# Ranking nanobody variants against a Lactococcus ubiquitin-like domain-containing protein

The target, a ubiquitin-like domain-containing protein from Lactococcus (possibly one domain of it): MFEITLVMQNDEMDIVIPKKVTFGRLRSLLRSLFLEHGNALPENILLKIQGKTVRLQDSDWLSDFGIGNGEKIEIVIGEGGES

The starting binder, a 126-residue nanobody: EVQLLESGGGEVQPGGSLRLSCAASGFFFLFADMSWYRQAPGKQREWVSTIKSGGSTEYAESVKGRFTISRDNAKNTLYLQMSSLRAEDTAVYYCAAKQIPYLHGGVTIYPNPMYWGQGTLVTVKP

Computed backbone of the complex, before any changes:
Amino acid sequence: MFEITLVMQNDEMDIVIPKKVTFGRLRSLLRSLFLEHGNALPENILLKIQGKTVRLQDSDWLSDFGIGNGEKIEIVIGEGGES
Amino acid sequence: EVQLLESGGGEVQPGGSLRLSCAASGFFFLFADMSWYRQAPGKQREWVSTIKSGGSTEYAESVKGRFTISRDNAKNTLYLQMSSLRAEDTAVYYCAAKQIPYLHGGVTIYPNPMYWGQGTLVTVKP
């Protein structure tokens, strides 16, 4: 399990996520979490790791990119490609 | 940076009404339990009301039937509608936010420390 900070715009919260998760699965879980609370995030959201300039695919495992405790993972709406 | 910004306080006659607001930023309002507390001079801070992230409400016995807590998740704003005000309601009213542990599909929201606003003064005068 990883403790990370989830960021969207200027809002943050601390969450725990599974160590064995792909970016695609994490995106789906986050969309489901927000939807359960009445906020339907767009299908095209991206997850960006603050301070890292990596191109992430839905099939990529978080552990393969050295992502661990203390990372900030940003939900980005409406951006395509890399950032 | 977390900000909780209360407004709507003021002076009112007994039996009067006021509506307090609390504008929130810097945390995910959607996933937080929101509360009002109050503190009269020389007294301990006391809990007034809570509205949970899911919308359920709780009230201190001293305010039931007179106060209504509500939230607008689209505007990240907490409200307290106060009616039938009494002298003993005179206090500084504080907005407070706390995330409660929540498990969803292998993702866990961890509780944050309680965040507090700076307060807004409500004075009920004869």

The site spanned target strand residues, including E3 and the stretch from D11 to I17, and a helical surface from R25 to H37, with loop residues such as P18, V21 and N39 alongside. Numbering is sequential along each chain and does not follow an antibody scheme. All structures and outcomes were computed with a prediction model, and none was measured. Each candidate was built from and compared with the best design so far, called the reference.

## 1. H104V

The predicted call on H104V, in CDR3, was reduced binding. Neither the starting nanobody nor this candidate could be placed reliably on the target, so there were no trustworthy contacts to explain the difference. The start remained the reference.

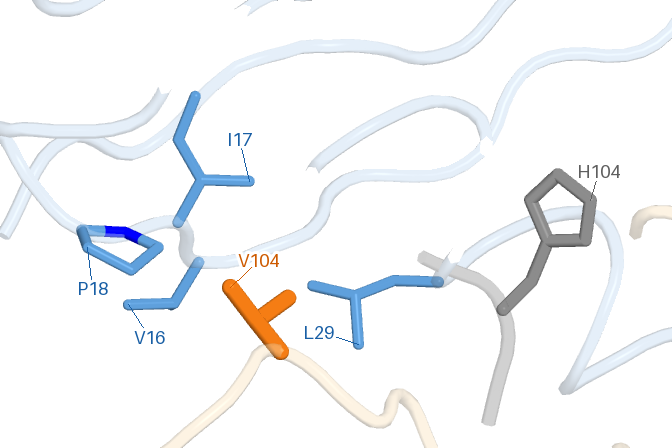
H104V near target V16, I17, P18 and L29, with the old binder laid onto the new pose, the old side chain in gray, the new one in orange and target residues in blue. Throughout, dashed lines are the polar contacts of just the one model drawn; the text counts only contacts that most of the models share.

## 2. V107I

Built from the reference, V107I was predicted to be the stronger binder. With valine at this CDR3 position the binding geometry had been uncertain, whereas isoleucine settled against target I15, L29 and L30. Its extra carbon probably helped it reach into the hydrophobic seam between strand and helix. The swap was carried forward.

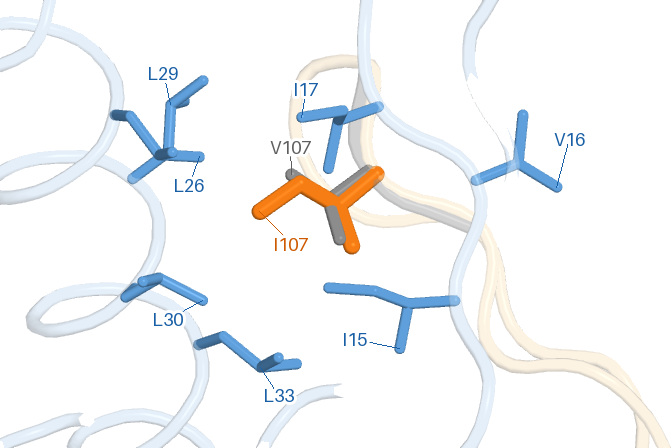
V107I among target I15, L26, L29, L30 and L33.

## 3. Y110K

In mutant Y110K, modelled target binding was enhanced. The CDR3 tyrosine had hydrogen-bonded to target E3 and rested against E3, D14 and V16. Lysine kept that packing and the backbone hydrogen bond to target D14, while forming a salt bridge with E3. A positive charge on a long aliphatic stem plausibly suited this acidic patch better. This candidate became the reference.

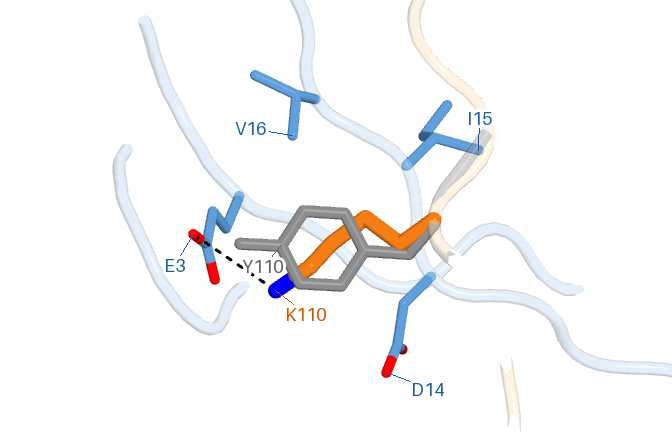
Y110K beside target E3, D14, I15 and V16.

## 4. I109K

I109K was predicted to strongly disfavor complex formation. The CDR3 isoleucine had lain against target M13 and L33, and with lysine the model found no dependable arrangement of the two proteins. Although adjacent to position 110, this side chain faced nonpolar residues, where burying a charge would likely be costly. I109 stayed.

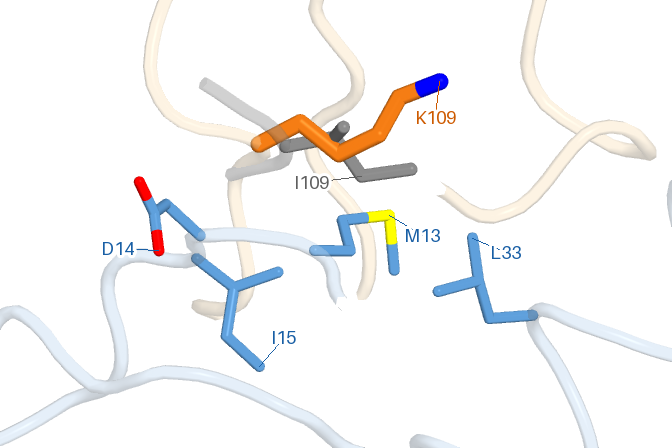
I109K with target M13, D14, I15 and L33.

## 5. F31Y and G105P

The model said F31Y and G105P together weakened the interface. In CDR1, F31 had contacted target M13, L33, F34 and H37, and tyrosine kept all but L33. In CDR3, proline only grazed target L29, as glycine had.

Elsewhere, binder Y102 gained packing against target E36, but binder L30 lost it with target N39, as did binder T108 with target V16. This candidate alone could not separate the effects of the two swaps, and neither was kept.

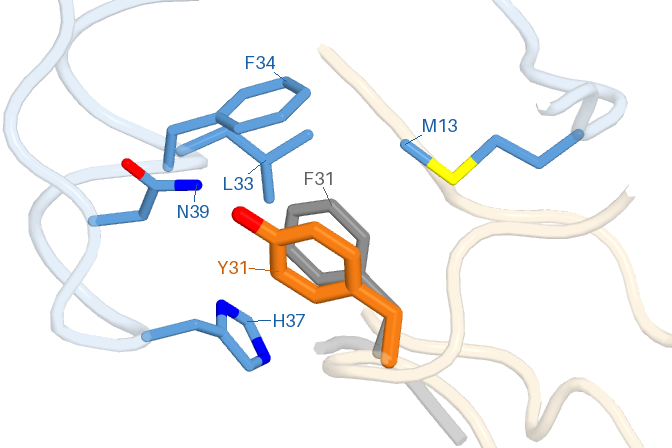
F31Y near target M13, L33, F34, H37 and N39.

## 6. F28D

The F28D variant's predicted engagement with the target faded sharply. This CDR1 phenylalanine had covered a broad patch made of target L6, M8, D11, E12, M13 and F34. With aspartate, the nanobody's placement became uncertain. Losing the ring and bringing a negative charge near target D11 and E12 could both have contributed. The reference kept F28.

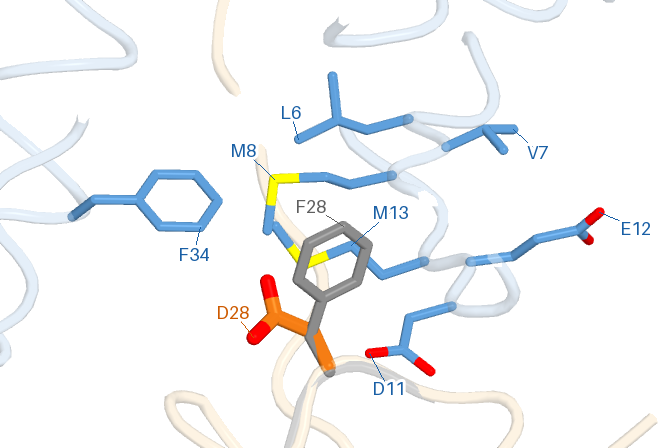
F28D laid onto the earlier design's pose, with target L6, M8, D11, E12, M13 and F34.

## 7. F31Y

For F31Y on its own, the predicted call was greatly reduced binding. Tyrosine still met target M13 and H37 but lost the phenylalanine's contacts with L33 and F34. Binder F28 also parted from target L6, and binder L30 from target N39.

The added hydroxyl may have fitted poorly in this largely hydrophobic spot and shifted CDR1. The drop had been milder with G105P present, for reasons the contacts did not settle. F31 was retained.

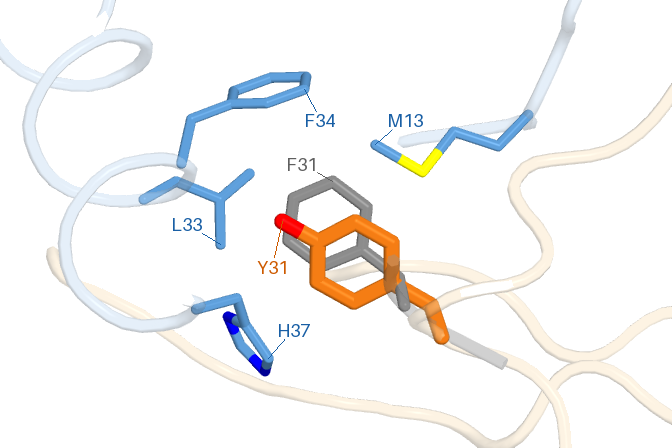
F31Y with target M13, L33, F34 and H37.

## 8. T108I

The T108I variant was computed to bind about as well as the reference. Both threonine and isoleucine lay against target V16 and made a backbone-to-backbone hydrogen bond with it. This CDR3 position seemed to work mainly through its main chain, which either beta-branched residue could present. With no clear gain, T108 stayed.

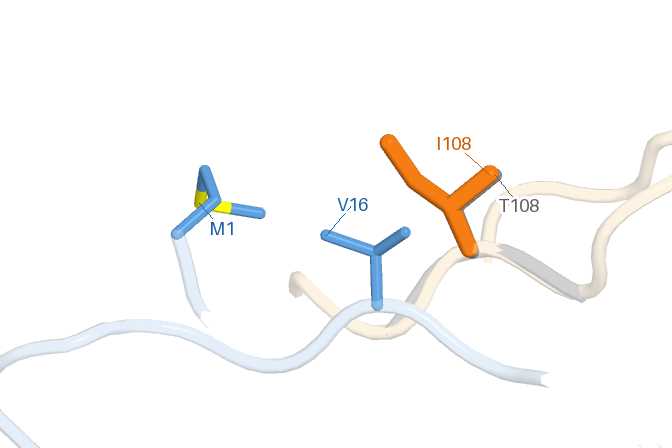
T108I next to target M1 and V16.

## 9. F28H and H104L

In the double mutant F28H and H104L, predicted binding was severely diminished. Binder F28 had covered the patch around target M8, M13 and F34, while binder H104 had hydrogen-bonded to target S32, E36 and the L33 backbone. The candidate gave no reliable complex to inspect. A smaller, more polar ring at 28, the loss of hydrogen-bonding atoms at 104, or both could have been responsible. Both swaps were dropped.

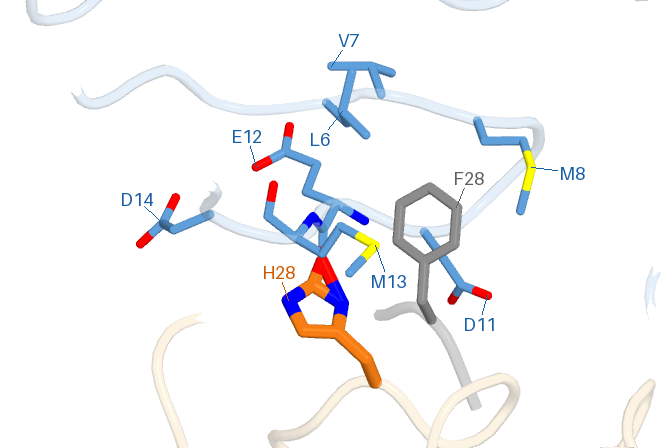
F28H near target L6, M8, D11, E12 and M13.

## 10. H104I

H104I likely disfavored complex formation, according to the prediction. Isoleucine preserved the histidine's packing against target S32, L33 and E36, but could not reproduce its hydrogen bonds to them. Binder T108 also lost its packing with target V16. This part of the helix appeared to reward polar partners as well as surface coverage, and the reference kept H104.

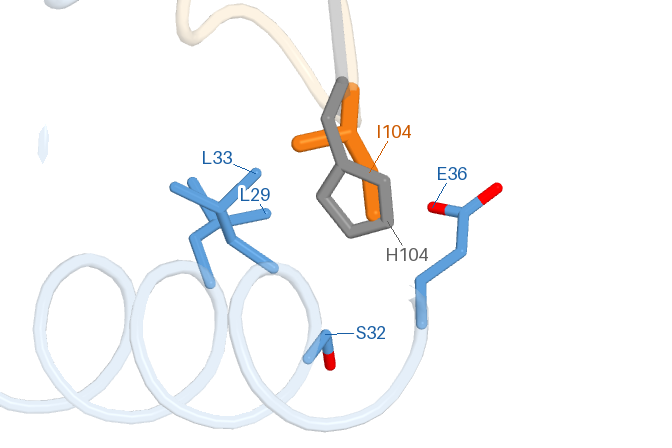
H104I against target L29, S32, L33 and E36.

## 11. G106W

The model said G106W strengthened the interface. The CDR3 glycine had only brushed target M1, V16, I17 and P18. Tryptophan spread across target I17, P18, V21, R25, L26 and L29, and binder H104 picked up a contact with target L29.

Some packing was lost: binder F28 with target L6, binder L30 with target N39, and binder T108 with target V16. Covering a mostly nonpolar surface beyond glycine's reach apparently outweighed those losses. W106 joined the reference.

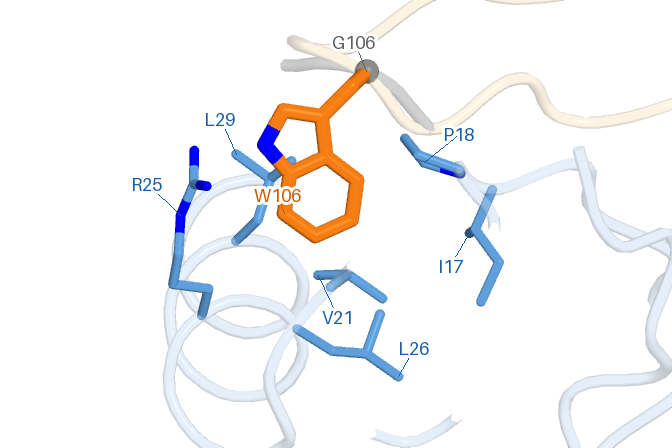
G106W among target I17, P18, V21, R25, L26 and L29.

## 12. L30S and N112S

With L30S and N112S, predicted engagement with the target intensified. The binder's L30, in CDR1, had leaned on target F34 and H37, whereas serine hydrogen-bonded to target N39. Position 112, in CDR3, made no consistent target contact before or after. Binder K110 lost its packing against target E3 but kept the salt bridge.

The new hydrogen bond was a plausible contributor, though an effect of S112 on loop shape could not be excluded. Neither swap was tested alone, and both were carried forward.

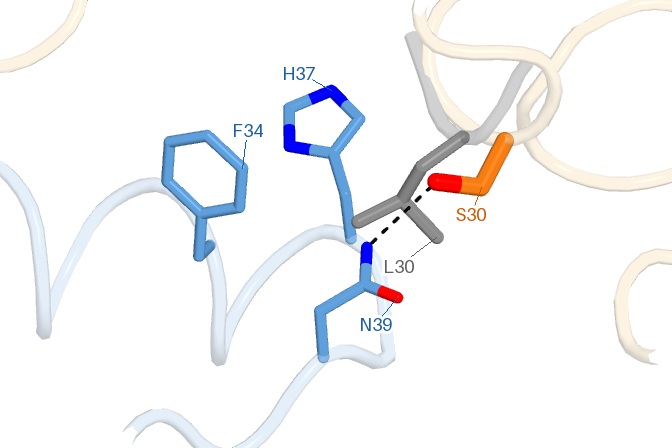
The binder's L30S swap beside target F34, H37 and N39.

## 13. W106F

The predicted call on W106F was essentially unchanged binding. Phenylalanine covered the same target residues as tryptophan except I17. Binder I107 added contacts with target L26 and L33, while binder H104 lost packing against target E36. A smaller aromatic ring seemed sufficient, perhaps helped by its neighbor's adjustment. The reference stayed with W106.

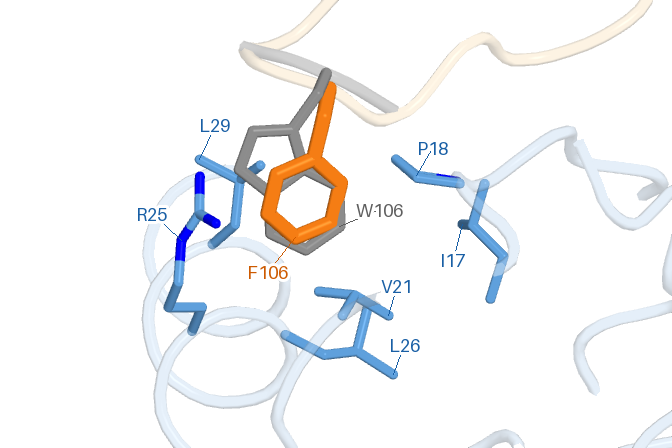
W106F with target I17, P18, V21, R25, L26 and L29.

## 14. K110F

Made from the reference, K110F came out as the weaker predicted binder. Phenylalanine retained the backbone hydrogen bond to target D14 and the packing against D14 and V16, but the salt bridge to target E3 was gone. Lysine had now outranked both tyrosine and phenylalanine here, suggesting that its charge was the advantage. K110 was kept.

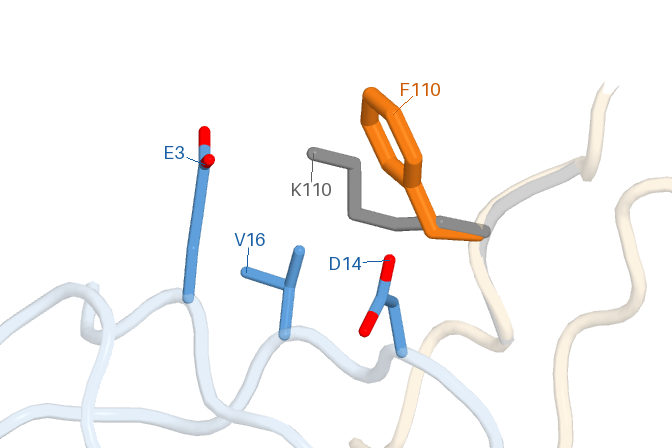
K110F near target E3, D14 and V16.

## 15. I107Q

In mutant I107Q, modelled binding fell steeply. Isoleucine had been tucked against target I15, L29 and L30, and glutamine left the complex without a well-defined geometry. An amide would probably find few hydrogen-bond partners in that seam. Taken with the valine result, this pointed to a need for both hydrophobicity and reach. I107 remained.

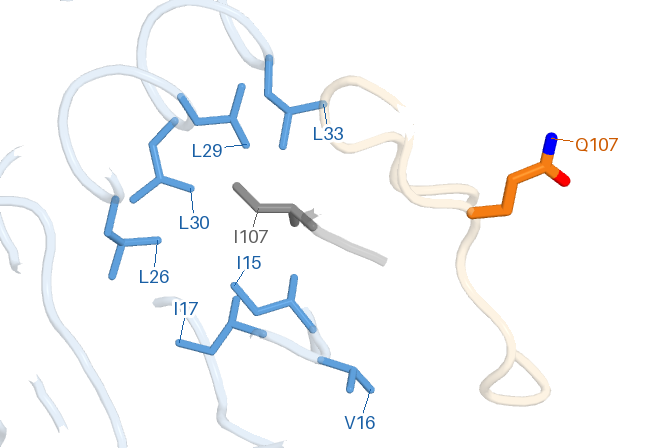
I107Q laid onto the earlier design's pose, among target I15, L26, L29, L30 and L33.

## 16. W106G and I109V

W106G with I109V was predicted to disfavor complex formation. Glycine gave up the tryptophan's broad coverage and merely skimmed target M1, V16, I17 and P18. Valine at 109 still reached target M13 and L33. Binder Q99 gained packing with target M13, as did binder T108 with target V16, while binder H104 lost target L29.

Removing the ring fitted the earlier glycine-to-tryptophan comparison, but the contribution of I109V was not isolated. Neither swap was kept.

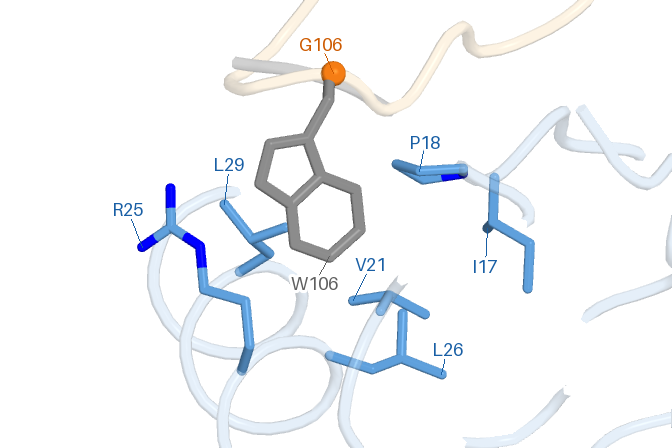
W106G beside target I17, P18, V21, R25, L26 and L29.

## 17. F27Y

The model said F27Y weakened the interface. The CDR1 phenylalanine had made only glancing contact with target D11 and E12. Tyrosine lay against target M8 and Q9 and added a backbone hydrogen bond to D11. Those added contacts did not explain the lower rank, and F27 stayed.

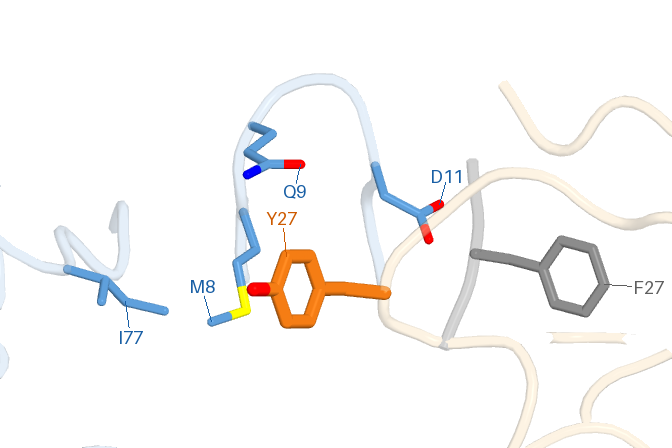
F27Y near target M8, Q9, D11 and I77, with the old binder laid onto the new pose.

## The top-ranked design

Candidate 12 was the overall best, carrying L30S, G106W, V107I, Y110K and N112S. It ranked far above the start and had a confidently predicted interface.

Its sequence: EVQLLESGGGEVQPGGSLRLSCAASGFFFSFADMSWYRQAPGKQREWVSTIKSGGSTEYAESVKGRFTISRDNAKNTLYLQMSSLRAEDTAVYYCAAKQIPYLHGWITIKPSPMYWGQGTLVTVKP

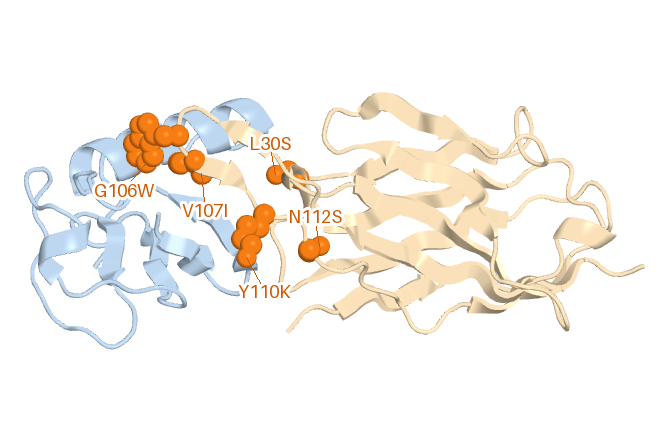
The whole final complex, with the target in pale blue, the binder in pale orange and the side chains that differ from the start as orange spheres.

## What this target wants from a binder

The predictions favored a hydrophobic CDR3 surface spanning the target's strand and helix. That meant tryptophan or phenylalanine at 106, isoleucine at 107 against target I15, L29 and L30, and isoleucine at 109 against target M13 and L33. In CDR1, phenylalanines at 28 and 31 extended the coverage around target M13 and F34.

Around that core, they favored specific polar partners: binder H104 for target S32 and E36, and binder K110 for target E3. The backbone at binder positions 108 and 110 paired with target V16 and D14, and binder Y102 hydrogen-bonded to target E36. Serines at binder positions 30 and 112 were favored as a pair.

The predictions argued most strongly against aspartate at 28, tyrosine at 31, glutamine at 107 and lysine at 109, all of which added polarity to the hydrophobic core. They also disfavored aliphatic residues at 104, glycine at 106, valine at 107, tyrosine at 27, and either aromatic residue tried in place of lysine at 110.